The target is a bacterial HTH merR-type domain-containing protein.

Target sequence: MKRLPLTTADILRKVGIPRHKLYYLEEMGYITPRLKPIGNVELRLFTQEDLQKITLLWKYLKEGFNHELAYEKTMKDLGRGKR

Starting nanobody, with both chains numbered sequentially: DVQLVESGGGSVQAGGSLRLSCAASGRDSSVNTRAWFRQAPGKEREFVVAIRWSGGRTSYADSVKGRFTISVDNAKDTVYLQMNSLKPEDTAVYYCAAGELFTRRESFYKYWGLGTQVTVSS

Backbone model:
């Protein structure tokens, strides 16, 4: 089944993460959406894998872990930080 | 994969300046942070500076703030470290690193150069 890419609005709605927290994750490199240029602006496109990653990151951040530890826990859960 | 090659190291007297370069080749779209680390003889490798490729956010170790400046050249995939007012304690092998996260922790950096020697004599 084909999956459409997710926009920023989709991520905010599905995860419940505040916009400024999501932007901070991108700015610091915890997530890297694909950027699609449309005229003078860039559209952020997230995969289902990105959605999973952001969901776990936000969960650990809400639990009180700092960003780097939340990232380590997230990547361990996903099994991708070692490849 | 990304390969990193440092250059510009050398010897200089205290108070002098050097400019290090780190040229990247290859590609990894998730890797958007560049950093410099350094290791003096008998000491652990320590963070010097990091920069986000996009947006230009920087973080400097306290010991180099105001003396060192990092910059990027997107067209050449190259990062520069301008080192001014050099001190003998700046003597070290300087390593270029690249990774996903904007962080001071070396364990998060995925790619590393072989290093370039900087020697500052008094």
């Amino acid at each position: 089944m084909k999956r459409l890419p997710l926009t920023t609005a989709d991520i905010l709605r599905k995860v419940g993460i505040p916009r400024h927290k999501l932007y901070y994750l991108e700015e610091m490199g915890y997530i890297t959406p694909r950027l699609k240029p449309i005229g003078n602006v860039e559209l952020r496109l997230f995969t289902q894998e990105d959605l999973q990653k952001i969901t776990l990151l936000w969960k650990y951040l809400k639990e009180g872990f700092n960003h780097e530890l939340a990232y380590e826990k997230t990547m361990k859960d996903l099994g991708r930080g070692k490849r | 994969d990304v390969q990193l090659v440092e250059s510009g190291g050398g010897s200089v007297q205290a108070g002098g300046s050097l400019r290090l370069s780190c040229a990247a080749s290859g590609r990894d779209s998730s890797v958007n942070t560049r950093a410099w680390f350094r290791q003096a003889p008998g000491k652990e490798r320590e963070f010097v500076v990091a920069i986000r490729w996009s947006g230009g956010r920087t973080s400097y170790a306290d010991s180099v703030k105001g003396r060192f400046t990092i910059s990027v050249d997107n067209a050449k995939d190259t990062v520069y470290l301008q080192m001014n007012s050099l001190k003998p304690e700046d003597t070290a092998v300087y390593y270029c690193a690249a990774g996903e996260l904007f962080t001071r922790r070396e364990s998060f950096y995925k790619y590393w150069g072989l290093g370039t020697q900087v020697t500052v004599s008094s």

All structures and binding changes here are computed, and none is measured in the lab.

Round 1 changes the binder's serine 29 to proline and arginine 57 to aspartate. Ser29, in CDR1, grazes the target's Thr32, while Arg57, in CDR2, lies against the target's Glu27 and Met28 and forms a salt bridge with Glu27. Were the binder to take on this pair, the predicted result would be a large loss of binding. No reliable bound structure emerges. Aspartate facing glutamate plausibly turns attraction into repulsion, though proline could also distort CDR1.

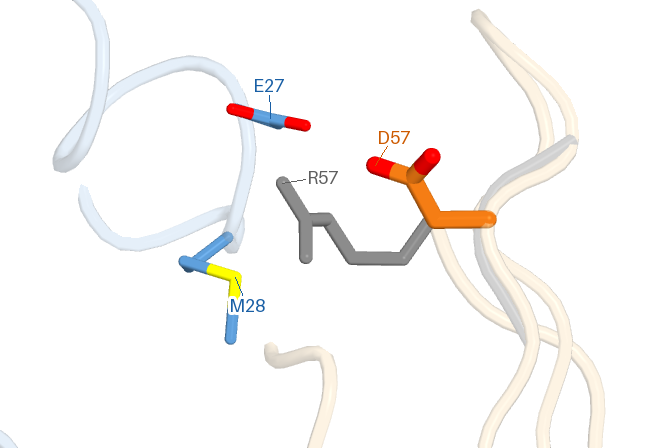
Arginine 57 to aspartate, overlaid on the earlier pose near Glu27 and Met28, with the old side chain gray, the new one orange and target residues blue. Throughout, dashed lines are the polar contacts of just the one model drawn; the text goes by what most predictions agree on, which may be fewer bonds.

Round 2 tries leucine 101 to tryptophan and arginine 105 to lysine, both in CDR3. Leu101 rests on the target's Tyr30 and Tyr71, and Arg105 makes salt bridges to its Glu68 and Glu72. With these replacements, the binder is predicted to grip far worse. Its placement becomes uncertain. Tryptophan may be too large beside the tyrosines, and lysine, though still positive, is less suited to spanning two carboxylates.

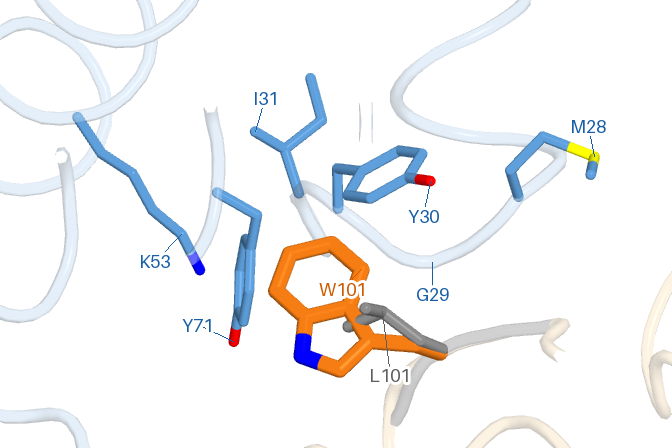
Leucine 101 to tryptophan, overlaid on the earlier pose near the target's Tyr30 and Tyr71.

Round 3 pairs asparagine 32 to phenylalanine with phenylalanine 102 to glutamate. The binder's Asn32 only brushes the target's Thr32, whereas Phe102 presses on target Met28 and shares a backbone-to-backbone hydrogen bond with it. Note on this pair: predicted binding goes sharply down. There is no trustworthy pose to inspect, but putting a charge against a greasy methionine is a likely cost.

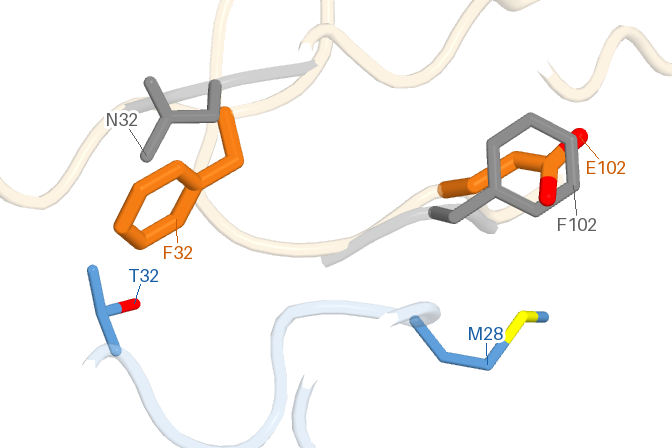
Phenylalanine 102 to glutamate and asparagine 32 to phenylalanine, overlaid on the earlier pose by the target's Met28 and Thr32.

Round 4 takes serine 29 to alanine and arginine 52 to tyrosine. Ser29 has just its light touch on the target, while Arg52, in CDR2, hydrogen bonds to the backbone of target Glu26 and Glu27. Next to the best design so far, still the starting one, this variant is expected to bind far worse. It has no dependable pose. Tyrosine offers fewer hydrogen bond donors than arginine, but the two replacements cannot be separated.

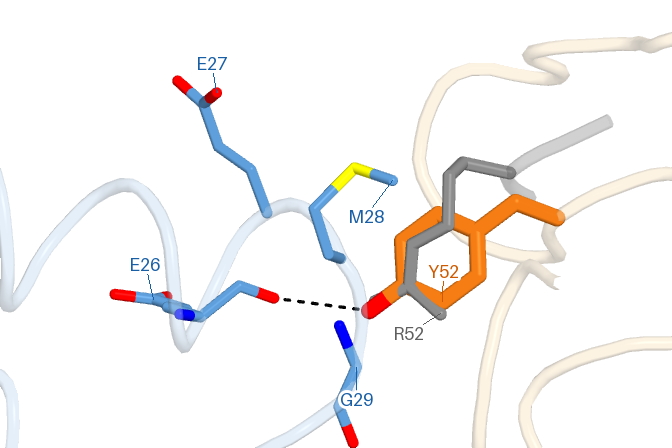
Arginine 52 to tyrosine beside the target's Glu26, Glu27 and Met28.

Round 5 changes glutamate 100 to glycine and phenylalanine 108 to leucine, both in CDR3. Glu100 hydrogen bonds to the target's Tyr71, and Phe108 lies across Glu68, Tyr71 and Glu72 on a target helix. Here's the takeaway: predicted binding deteriorates badly. The complex cannot be modelled with confidence. One possibility is that glycine leaves CDR3 too flexible.

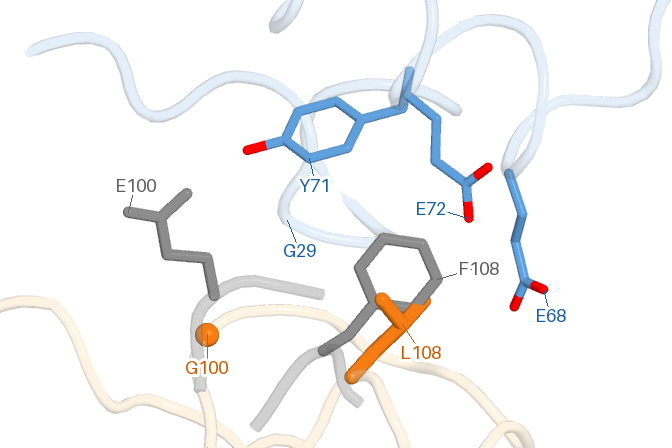
Phenylalanine 108 to leucine and glutamate 100 to glycine, with the target's Glu68, Tyr71 and Glu72.

Round 6 brings serine 30 to aspartate and glycine 55 to arginine. Ser30, in CDR1, skims the target's Thr32, and Gly55, in CDR2, has no consistent contact. Were the binder to adopt both, the result would be an improvement in predicted binding, so both are carried forward. Asp30 still only skims Thr32 and Arg55 finds no stable partner, so contacts do not explain the gain. Longer-range attraction to the target's charges might contribute.

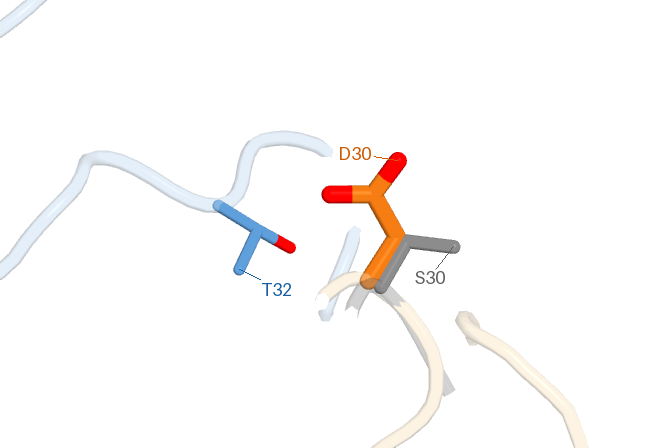
Serine 30 to aspartate next to the target's Thr32.

Round 7 tests aspartate 30 to arginine and leucine 101 to phenylalanine. Asp30 is at the rim by the target's Thr32, and Leu101 sits against its Tyr30 and Tyr71. With this pair, the modelled grip is far worse than that of the round 6 design. No convincing pose is found. A second aromatic at 101 has now accompanied a large drop, suggesting limited room, although the charge reversal at 30 may matter too.

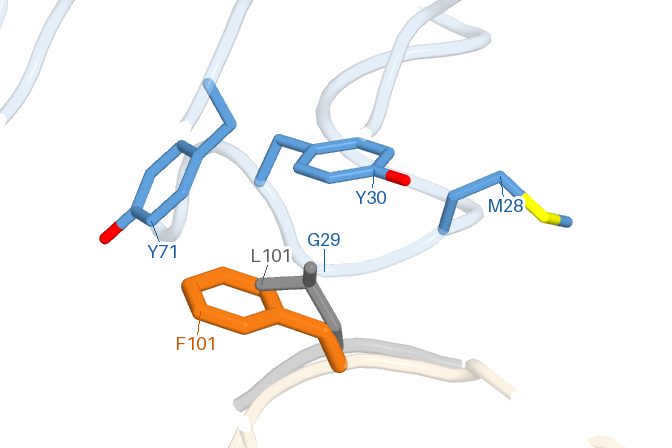
Leucine 101 to phenylalanine near the target's Tyr30 and Tyr71.

Round 8 makes phenylalanine 102 to tryptophan and phenylalanine 108 to histidine. These binder rings cover, respectively, the target's Met28 and its patch of Glu68, Tyr71 and Glu72. Note on these replacements: computed binding goes down steeply. The binding geometry is left unresolved. Extra bulk at 102 or extra polarity at 108 could each spoil a hydrophobic fit.

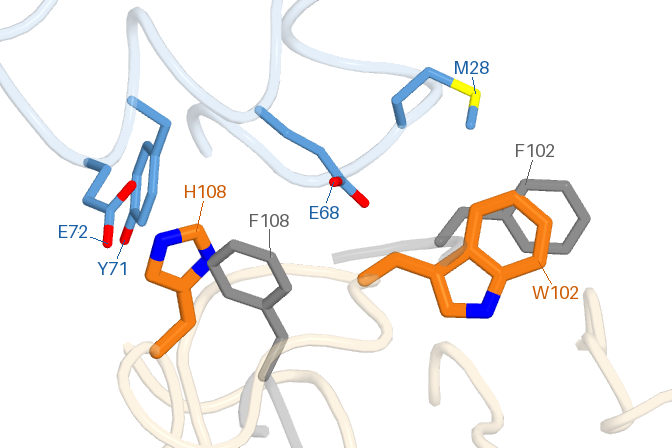
Phenylalanine 108 to histidine and phenylalanine 102 to tryptophan, with the target's Met28, Glu68, Tyr71 and Glu72.

Round 9 combines serine 29 to phenylalanine with glutamate 100 to alanine. Ser29 hardly reaches the target's Thr32, and Glu100 holds the hydrogen bond to its Tyr71. Next to the best design so far, this variant is predicted to bind better, and both replacements stay. Phe29 now leans on Arg34, in a target strand, while Ala100 gives up the hydrogen bond and lightly touches target Met28 and Gly29. The ring probably adds useful contact area, and alanine may suit a tight spot while being less flexible than glycine. Neither can be credited alone.

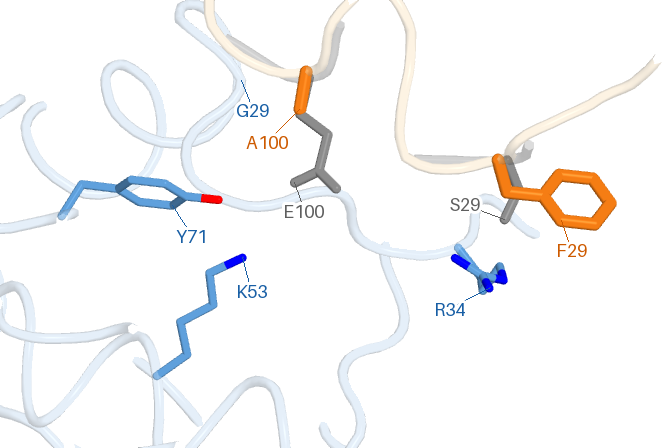
Serine 29 to phenylalanine and glutamate 100 to alanine, with the target's Gly29, Arg34 and Tyr71.

Round 10 applies aspartate 30 to serine and arginine 55 to aspartate. By now Asp30 makes glancing contact with the target's Thr32 and Arg34, and Arg55 with its Glu27. Here's the takeaway for this pair: expected binding deteriorates greatly. No credible pose remains. The variant removes a negative charge near an arginine and adds one near a glutamate, which fits the idea that charges at the rim matter.

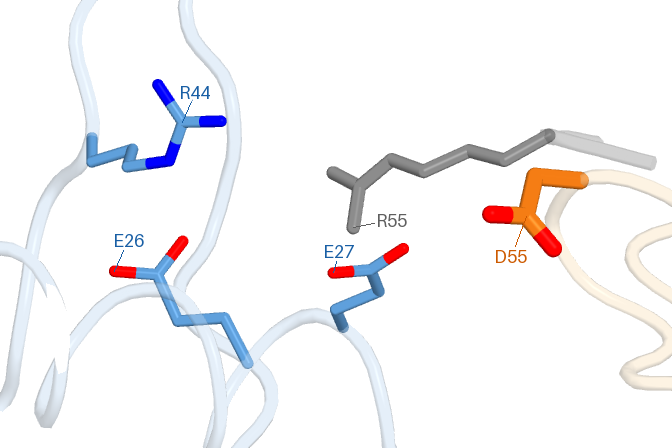
Arginine 55 to aspartate near the target's Glu26, Glu27 and Arg44.

Round 11 has arginine 52 to tyrosine again, now with threonine 103 to tyrosine. Arg52 bonds to the target backbone at Glu26 and Glu27, and Thr103, in CDR3, hydrogen bonds to the target's Glu68. Were the binder to take these on, the computed result would be a severe loss of binding. The pose is again unreliable. Tyrosine keeps a hydroxyl at 103 but holds it much farther out, probably out of register with Glu68. The share due to position 52 is unclear.

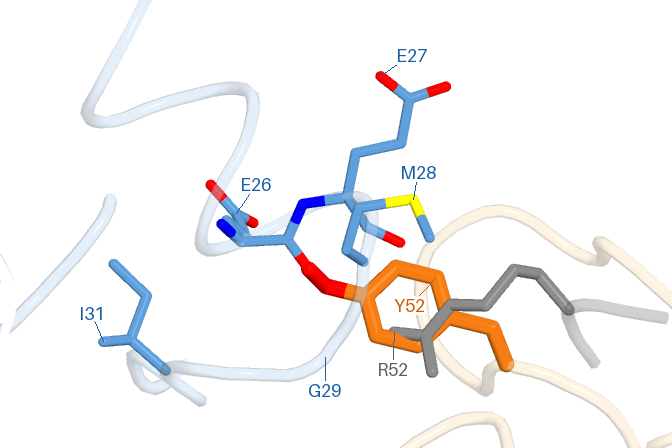
Arginine 52 to tyrosine, shown with target residues Glu26 through Gly29.

Round 12 joins leucine 101 to proline with phenylalanine 108 to leucine. Leu101 contacts the target's Tyr30 and Tyr71, and Phe108 its Glu68, Tyr71 and Glu72. With both replacements, the binder is predicted to grip better, and this becomes the best design so far. Pro101 and Leu108 keep the same partners, and the binder's Thr103 and Arg105 now also nestle against Glu68. Smaller side chains may let CDR3 settle closer, with proline stiffening the loop. Leu108 also featured in the round 5 drop, so its effect may depend on its neighbours, or Gly100 may have caused that loss.

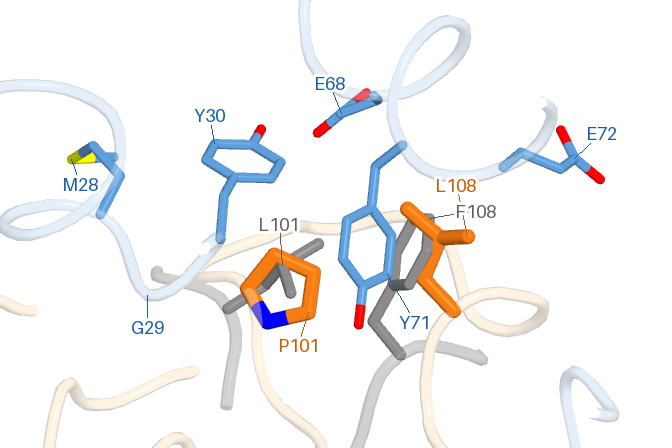
Leucine 101 to proline and phenylalanine 108 to leucine, against the target's Tyr30, Glu68, Tyr71 and Glu72.

Round 13 changes alanine 100 to tyrosine and phenylalanine 102 to leucine. Ala100 just reaches the target's Met28, Gly29 and Tyr71, and Phe102 has its backbone bond and side-chain contact with Met28. Note on this combination: predicted binding goes far down. Both new residues keep the old contacts, but the binder's Phe29 loses a contact it had with target Pro33. Tyrosine may nudge the loops apart, or leucine may cover Met28 less well, but the contacts hardly account for so large a drop.

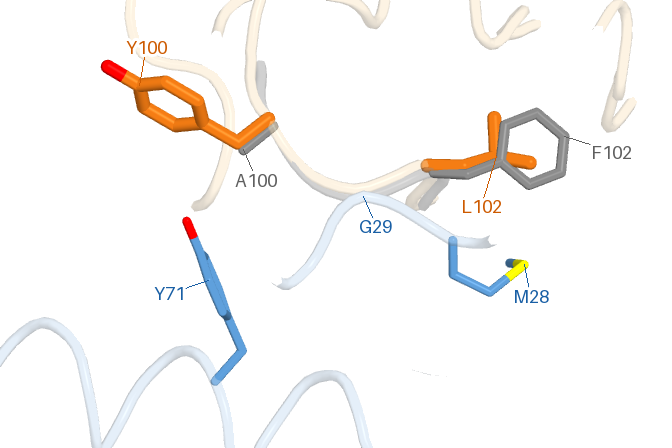
Phenylalanine 102 to leucine and alanine 100 to tyrosine, by the target's Met28, Gly29 and Tyr71.

Round 14 couples arginine 52 to tyrosine with tyrosine 109 to leucine. Arg52 now lies on the target's Met28 as well as making its two backbone bonds, while Tyr109, in CDR3, has no lasting contact. Next to the round 12 design, this variant is expected to bind about equally well, and it is not kept. Tyr52 retains the Glu26 bond, loses the Glu27 one, and rests on Met28 and Gly29. Leu109 stays clear. The binder's Asn32 gains hydrogen bonds to target Thr32 and the Gly29 backbone, and its Ser107 gains one to Glu72, while Thr103 no longer sits snugly on Glu68. These trades seem to cancel, so the earlier drops with Tyr52 may reflect its partner replacements or a less forgiving background.

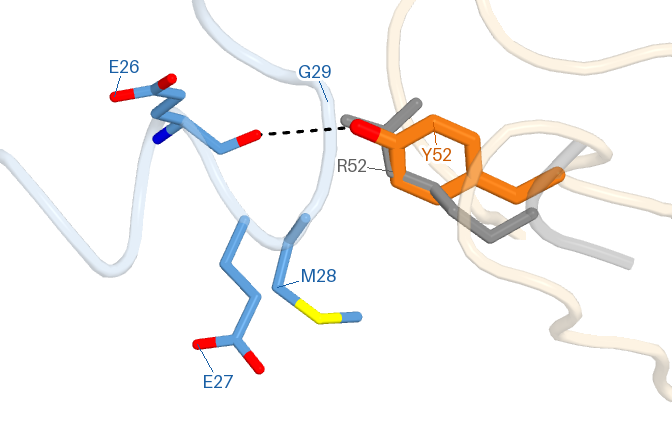
Arginine 52 to tyrosine alongside the target's Glu26, Glu27, Met28 and Gly29.

Round 15 tries phenylalanine 102 to tryptophan and leucine 108 to phenylalanine. Phe102 holds the target's Met28, and Leu108 covers its Glu68, Tyr71 and Glu72. Here's the takeaway: modelled binding deteriorates sharply. Both new rings keep those contacts, but the binder's Thr103 loses its close fit against Glu68. Added bulk may lift CDR3 a little. Since Phe108 worked in earlier designs and both Trp102 variants fall heavily, tryptophan is the likelier cause.

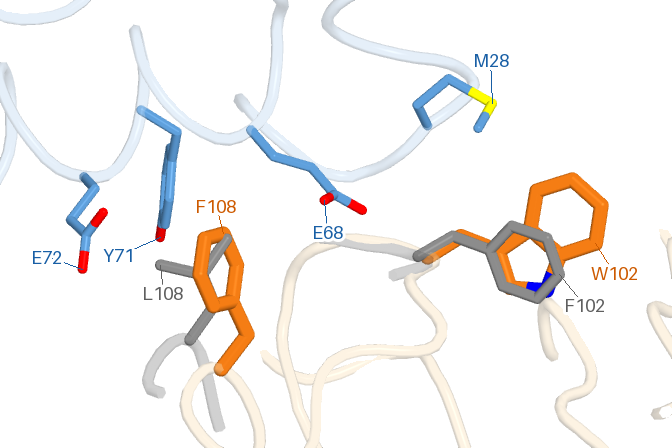
Leucine 108 to phenylalanine and phenylalanine 102 to tryptophan, facing the target's Met28, Glu68, Tyr71 and Glu72.

Round 16 takes alanine 100 to tryptophan and arginine 105 to lysine. Ala100 grazes the target's Met28, Gly29 and Tyr71, while Arg105 lies along its Glu68 and forms a salt bridge with Glu72. Were the binder to accept this pair, the predicted result would be a large loss of binding. Lys105 preserves both interactions, and Trp100 adds only a faint touch on target Thr32. The binder's Asp30 settles onto Thr32, but Phe29 again leaves Pro33. That echoes Tyr100 and suggests that bulk at 100 disturbs CDR1, though lysine may contribute to the loss.

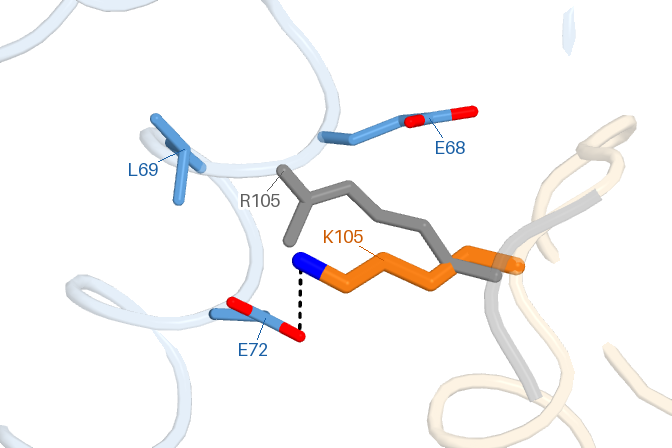
Arginine 105 to lysine beside the target's Glu68, Leu69 and Glu72.

The best design overall is the one from round 12, with a confidently modelled interface and far better predicted binding than the start. It carries Phe29, Asp30, Arg55, Ala100, Pro101 and Leu108.

Final sequence: DVQLVESGGGSVQAGGSLRLSCAASGRDFDVNTRAWFRQAPGKEREFVVAIRWSRGRTSYADSVKGRFTISVDNAKDTVYLQMNSLKPEDTAVYYCAAGAPFTRRESLYKYWGLGTQVTVSS

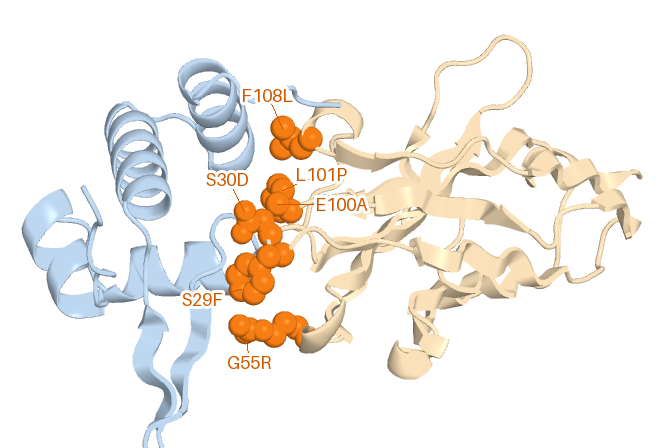
The whole final complex, with the target pale blue, the binder pale orange and side chains that differ from the start as orange spheres.

The predictions favor a binder that covers two neighbouring parts of this target. Along the target's Glu26 to Arg34 stretch, they favor Phe102 on Met28 with its backbone hydrogen bond, Arg57 also against Met28, and a hydrogen bond donor at 52 for the exposed backbone, either arginine or, in one setting, tyrosine. An aromatic at binder position 29 covers the target's Thr32, Pro33 and Arg34. On the target helix bearing Glu68, Tyr71 and Glu72, they favor a short hydroxyl side chain at 103, arginine at 105 and a medium hydrophobic residue at 108. Compact Pro101 fits against the target's Tyr30 and Tyr71, with alanine beside it at 100. At the rim, negative charge at 30 and positive charge at 55 appear helpful.

They disfavor acidic residues at 55 or 57 near the target's Glu27, large rings at 100, 101 or 103, glycine at 100, lysine at 105, histidine at 108, and every replacement tried for Phe102. Because the replacements all come in pairs, each of these preferences is an inference.